# Side-chain substitutions in a minibinder against a DUF465 protein

The site on this DUF465 domain-containing protein, from an Acidobacteriota bacterium, mixes nonpolar side chains with acidic and basic ones along its helices. A binder has to cover the greasy surface while leaving nearby charges with water or a partner.

Target sequence: MAMSVLIGETEAREQLMASNEEFRRLAAEHQVYAEQLEKLTHRSHLSEEEKLQEITLKKKKLMLKDQMYSIVQRHRRQAEVQSR

Starting minibinder, 84 residues: MSEKKRIMVKILEEGMGVLDKLAEELKSRPKSKEEKERLIDKTEDELREIVEKNAGGDQVLRRSMEFVLDYMMDRVVYKVLSNQ

This is the structural model for those sequences.
């Protein structure tokens, strides 16, 4: 992926954090799951229950990331249309 | 180029280097699901360290860079594994 695209996505995320309440809620929820998951991945031994929790957290985190990415791309498409 | 954009470029360049290493390791031999997950987790830790080192206390920039690098990692992993 080109460097300019990555910079544009970074800037779009920053704009959305400032202007979009839904995006802020998704980002906050994603951060909660990321922190919980980090605690599990730093352990050398996980119980069967903890392994299930790890899988569940990874799945929830992925779902939020996909939702956030969709919002970022929609934001970028709207900016392109308005600049035409 | 602004100082913020200079930091972003540095993080992306270092992150791409880490992701190239991940791609090479994923291609090198067949791996179990657990081995792949461990490599991905290790790579996530390396990317987090790059962001922390370069963005310092700028939490908005840190979160934005982590988001983009994580998405890049997902794309690298998908590309490599779909070719196996």
């Amino acid at each position: 992926m080109a460097m300019s695209v990555l910079i544009g996505e970074t800037e779009a995320r920053e704009q959305l954090m400032a202007s979009n309440e839904e995006f802020r809620r998704l980002a906050a929820e994603h951060q909660v799951y990321a922190e919980q998951l980090e605690k599990l991945t730093h352990r050398s031994h996980l119980s069967e229950e903890e392994k299930l929790q790890e899988i569940t957290l990874k799945k929830k985190k992925l779902m939020l990331k996909d939702q956030m990415y969709s919002i970022v791309q929609r934001h970028r498409r709207q900016a392109e249309v308005q600049s035409r | 180029m602004s100082e913020k954009k200079r930091i972003m470029v540095k993080i992306l360049e270092e992150g791409m280097g880490v992701l190239d290493k991940l791609a090479e390791e994923l291609k090198s031999r067949p791996k179990s699901k657990e081995e792949k997950e461990r490599l991905i987790d290790k790579t996530e830790d390396e990317l987090r360290e790059i962001v922390e080192k370069n963005a310092g206390g700028d939490q908005v920039l840190r979160r934005s860079m982590e988001f983009v690098l994580d998405y890049m990692m997902d794309r690298v992993v998908y590309k490599v594994l779909s070719n196996q």

All structures and binding outcomes here are computed, not measured.

Initially, binder helix 1 lies against the target's N-terminal stretch, from Met3 to Glu14. Binder helix 3 spans that stretch and a second one, from target Lys65 to Val72.

## Candidate 1: R63E

Predicted binding by the R63E variant resembles that of the starting design. In binder helix 3, Arg63 only grazes target Arg13 and Gln31, and Glu63 grazes Arg13 and Met17. Such marginal contact may explain why charge reversal is tolerated. The starting design remains the current lead.

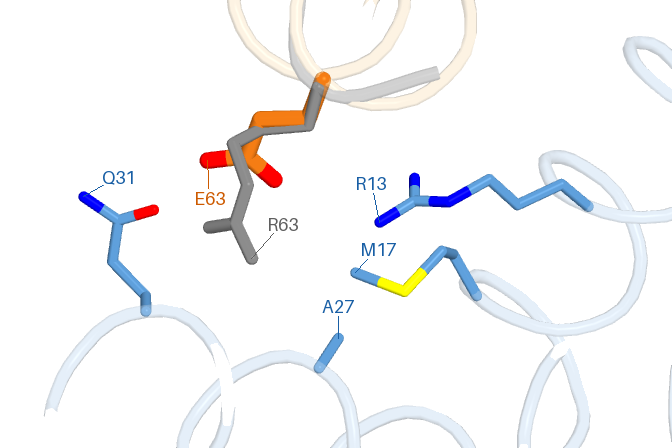
R63E near target Arg13, Met17 and Gln31, with the old side chain gray, the new one orange and target residues blue. These views use one predicted model apiece and draw its polar contacts as dashes; some don't hold up in repeat predictions, and the text doesn't count them.

## Candidate 2: Y71V

Y71V leaves modelled target engagement comparable to the current lead's. Binder Tyr71, in helix 3, rests against target Tyr69, while valine meets both Lys65 and Tyr69. Elsewhere, binder Met16 loses contact with target Met3. The substitution is not kept.

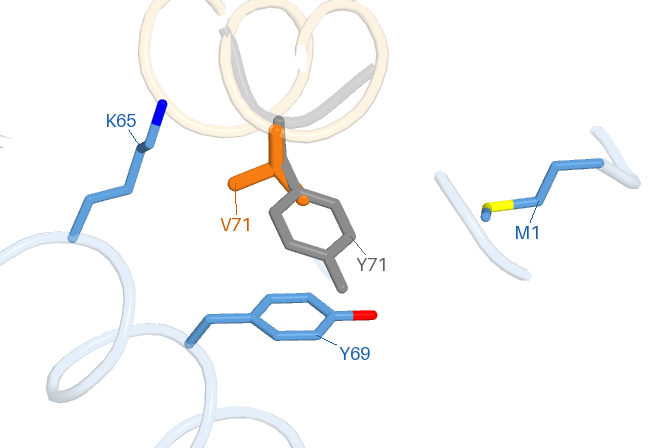
Y71V with target Met1, Lys65 and Tyr69.

## Candidate 3: D74I

The D74I variant's predicted affinity decreases. Asp74 in binder helix 3 forms a salt bridge with target Lys65, and the variant cannot be placed reliably on the target. Isoleucine probably deprives the lysine's ammonium group of a polar partner. Asp74 stays.

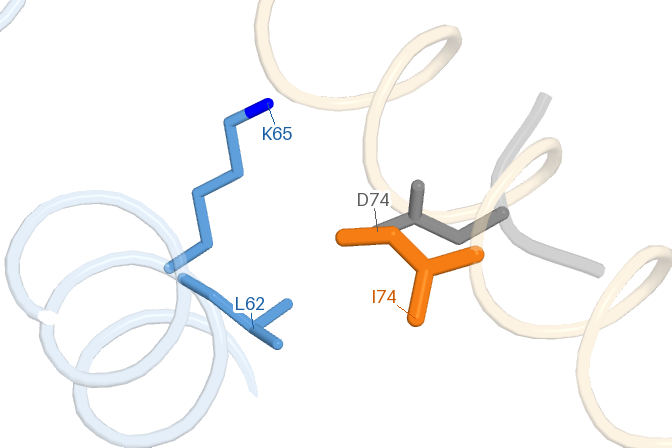
D74I with target Leu62 and Lys65.

## Candidate 4: E37S

Computed binding by the E37S variant is about level with the current lead's. Neither side chain at this position in binder helix 2 holds a steady target contact, and binder Met16 loses its packing against target Met3. The lead is unchanged.

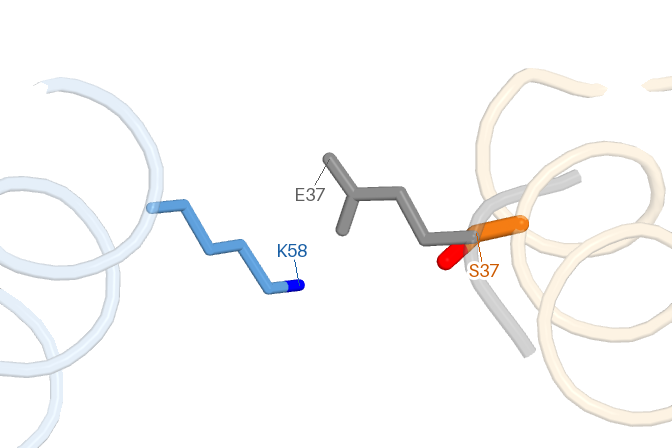
E37S with target Lys58.

## Candidate 5: M8S

M8S reduces predicted engagement. Met8 in binder helix 1 lies against target Ile7 and Thr10, whereas the variant has no dependable binding geometry. Small, polar serine probably cannot cover the same surface, so Met8 is retained.

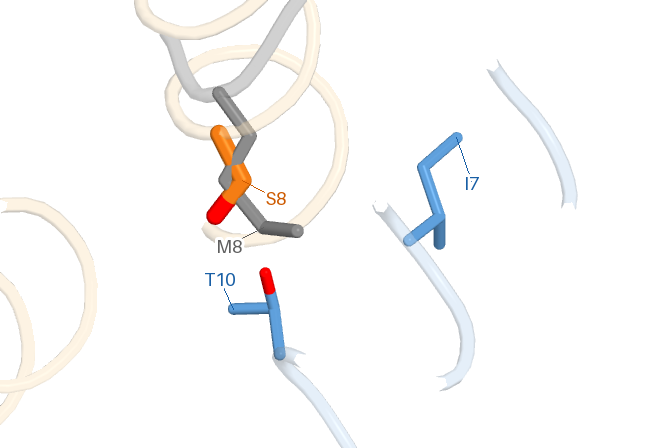
M8S with target Ile7 and Thr10.

## Candidate 6: R48K

The R48K variant's predicted affinity increases. Arg48 in binder helix 2 has no stable target partner, while lysine brushes target Glu38. Charge attraction may help, but both residues are positive and binder Met16 loses target Met3, so the contacts explain little. This variant becomes the current lead.

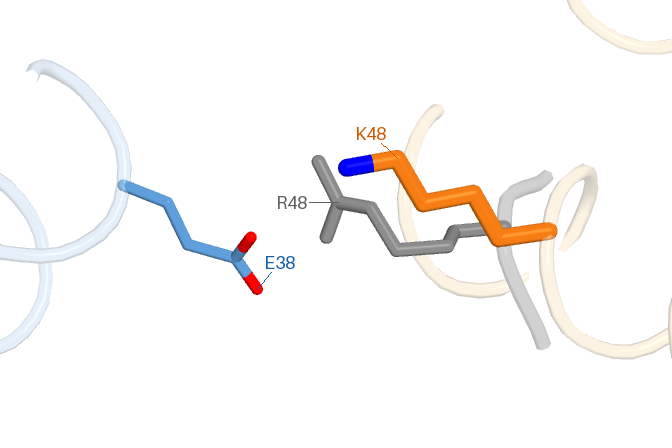
R48K with target Glu38.

## Candidate 7: V60L

Modelled binding by the V60L variant surpasses that of the current lead. Val60 in binder helix 3 scarcely reaches target Arg13 and Glu14. The longer leucine settles against target Glu14 and Met17, plausibly burying more nonpolar surface. Binder Asp45 also comes near the like-charged target Glu38. V60L is carried forward.

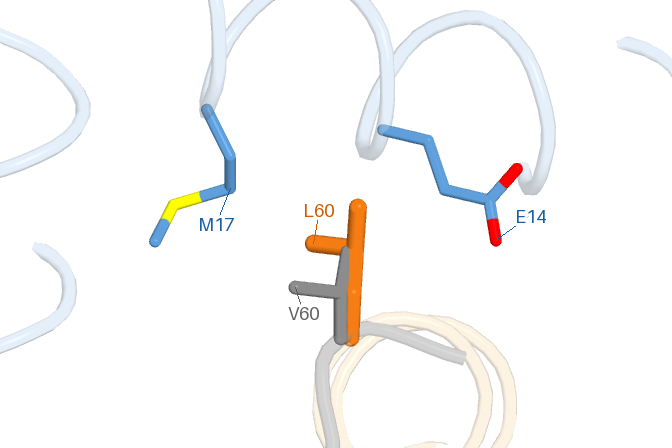
V60L with target Glu14 and Met17.

## Candidate 8: R75M

R75M sharply reduces computed engagement. Arg75 in binder helix 3 leans on target Met1 and hydrogen-bonds to target Tyr69, while the variant's placement is uncertain. Methionine keeps a long chain but lacks the charged, hydrogen-donating guanidinium group, a likely reason for the loss. Arg75 stays.

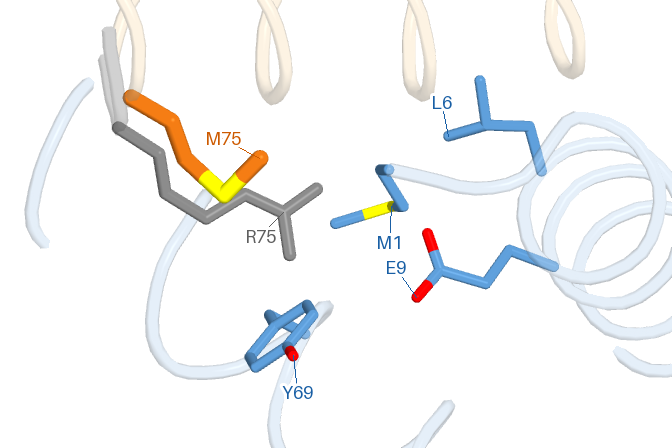
R75M with target Met1, Leu6, Glu9 and Tyr69.

## Candidate 9: E37S

On the lead carrying R48K and V60L, E37S increases predicted affinity. Binder Glu37 has no steady contact, but serine lightly touches target Lys58, and binder Asp45 no longer sits close to target Glu38. Reduced repulsion may contribute. The earlier neutral result suggests that the effect depends on the surrounding sequence. E37S joins the lead.

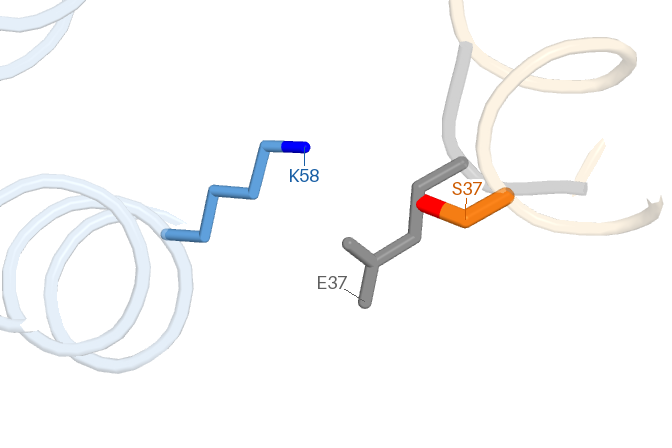
E37S with target Lys58.

## Candidate 10: L60E

Predicted binding by the L60E variant falls far behind the current lead's. Binder Leu60's packing against target Glu14 and Met17 gives way to a glancing contact with Arg13. The binder also loses the Lys5 salt bridge to target Glu11, along with Ser64 and Tyr71 packing against target Arg13 and Lys65, respectively. A carboxylate probably suits neither the nonpolar Met17 nor the acidic Glu14. Leu60 is retained.

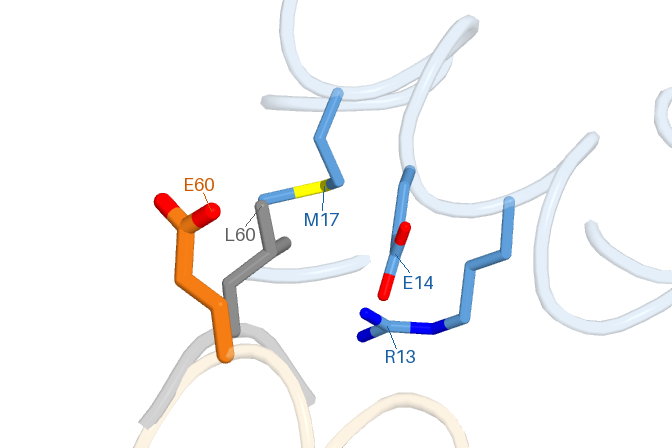
L60E with target Arg13, Glu14 and Met17.

## Candidate 11: K5E

K5E improves modelled engagement. In binder helix 1, a salt bridge from Lys5 to target Glu11 is replaced by two neighboring negative charges. That would ordinarily be unfavorable, so the contacts do not explain the gain. K5E is carried forward.

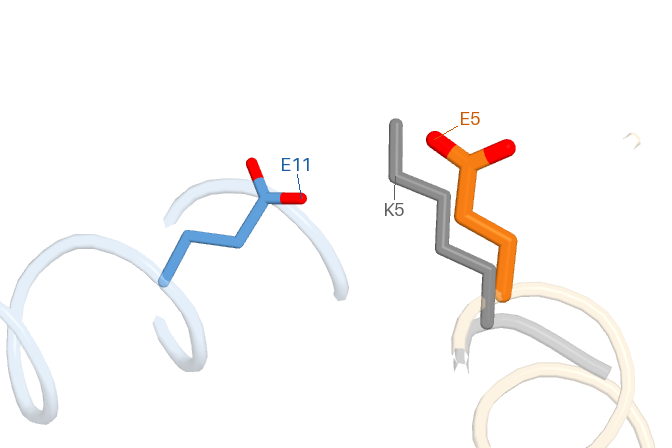
K5E with target Glu11.

## Candidate 12: K48A

The K48A variant's predicted affinity drops steeply. Binder Lys48 only skims target Glu38, and alanine makes no steady contact. Nearby, binder Asp41 and Glu44 lose their salt bridges to target Lys58 and Lys61, and Asp41 also leaves the like-charged target Glu54. Lysine may help position helix 2 as a whole, and it stays.

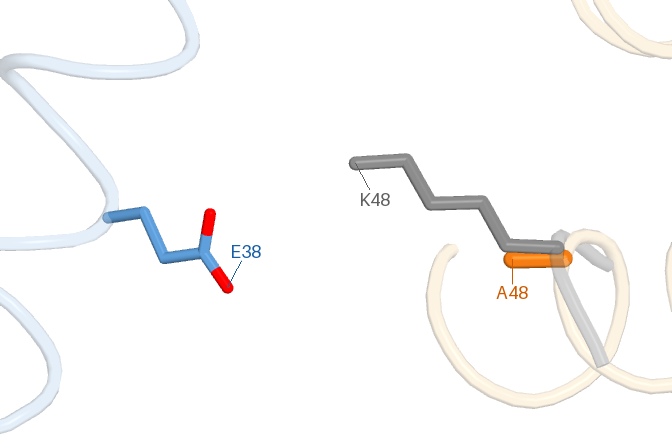
K48A with target Glu38.

## Candidate 13: K4G

Computed binding by the K4G variant trails the current lead's by a wide margin. Lys4 in binder helix 1 forms a salt bridge with target Glu14, and no reliable arrangement emerges for the variant. Glycine removes the charge and may also loosen the helix. Lys4 is retained.

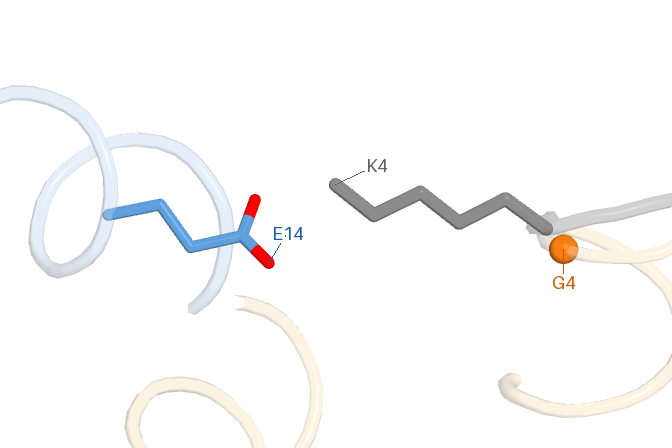
K4G with target Glu14, the variant overlaid on the earlier design's pose.

## Candidate 14: D74Q

With D74Q, predicted engagement is comparable to the current lead's. Binder Gln74 trades the salt bridge to target Lys65 for a hydrogen bond, and packs against target Leu62 and Lys65. Taken with D74I, this suggests that a polar partner for the lysine matters more than a formal charge. The lead keeps Asp74.

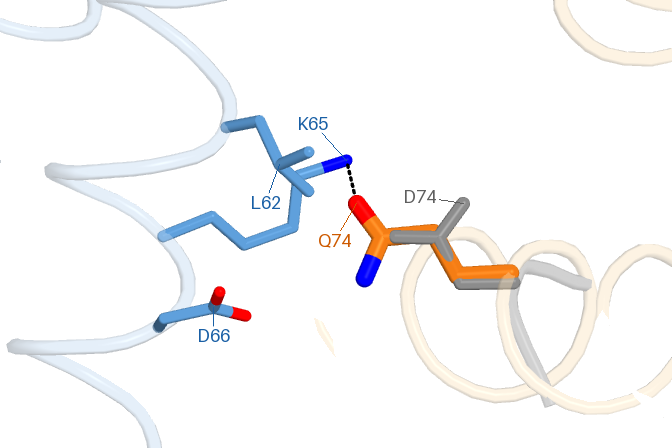
D74Q with target Leu62, Lys65 and Asp66.

## Candidate 15: Y71V

On the current lead, Y71V increases predicted affinity. Tyrosine and valine at this binder position both contact target Lys65 and Tyr69, so their partners do not account for the gain. Unlike in the earlier attempt, no contact is lost elsewhere, which may matter. Y71V is adopted.

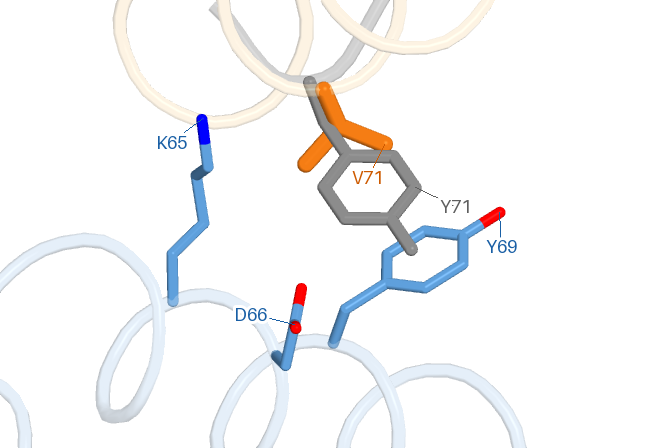
Y71V with target Lys65, Asp66 and Tyr69.

## Candidate 16: V51I

Modelled binding by the V51I variant is far weaker than the current lead's. Neither residue at this position in binder helix 2 steadily touches the target. Yet binder Met16 loses target Met3, binder Glu44 loses its bridge to target Lys61, and binder Asp45 moves away from target Glu38. The extra carbon may disturb packing between the binder's own helices. Val51 stays.

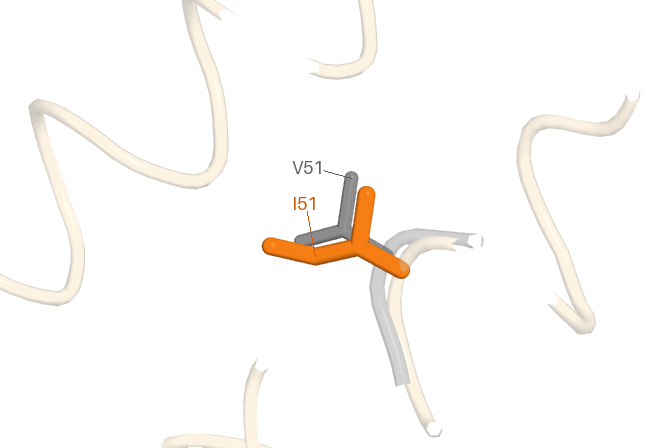
V51I, with no target residue close enough to be drawn.

## The design with K5E, E37S, R48K, V60L and Y71V

Candidate 15 is the best overall. It is predicted to bind far better than the starting design, and its interface is modelled with confidence.

Final sequence: MSEKERIMVKILEEGMGVLDKLAEELKSRPKSKEEKSRLIDKTEDELKEIVEKNAGGDQLLRRSMEFVLDVMMDRVVYKVLSNQ

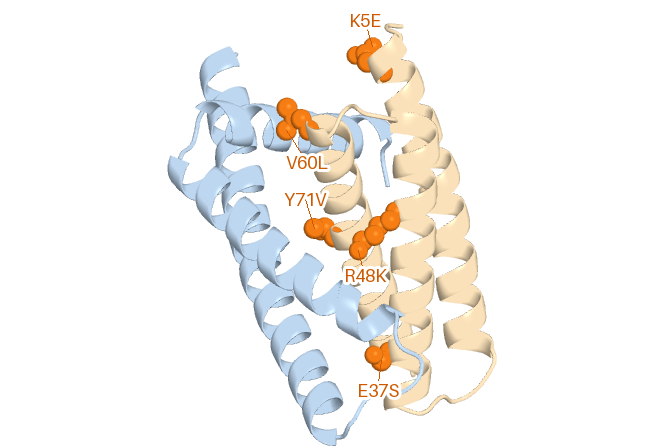
The final complex, with the target pale blue, the binder pale orange and side chains that differ from the start as orange spheres.

## What this target wants from a binder

The predictions favor nonpolar side chains at binder position 8, against target Ile7 and Thr10, and at position 60, where leucine reaches target Glu14 and Met17. Compact valine suits position 71 in the final background. Binder Leu12, Met16, Met65, Phe67, Val68 and Met72 supply further packing, though none is tested by substitution.

Around this surface, the favored polar partners are binder Lys4 for target Glu14, binder Arg75 for target Tyr69, and aspartate or glutamine at binder position 74 for target Lys65. In the final model, helix 2 adds a hydrogen bond from Ser37 to target Lys58, and salt bridges from Asp41, Glu44 and Lys48 to target Lys58, Lys61 and Glu38, respectively. Charge pairing alone is an incomplete guide, since glutamate is preferred at binder position 5 despite nearby target Glu11.

In the binder, the predictions argue against shrinking residues 4, 8 or 48 to very small side chains, placing an acid at 60, making 74 or 75 nonpolar, and enlarging Val51 to isoleucine.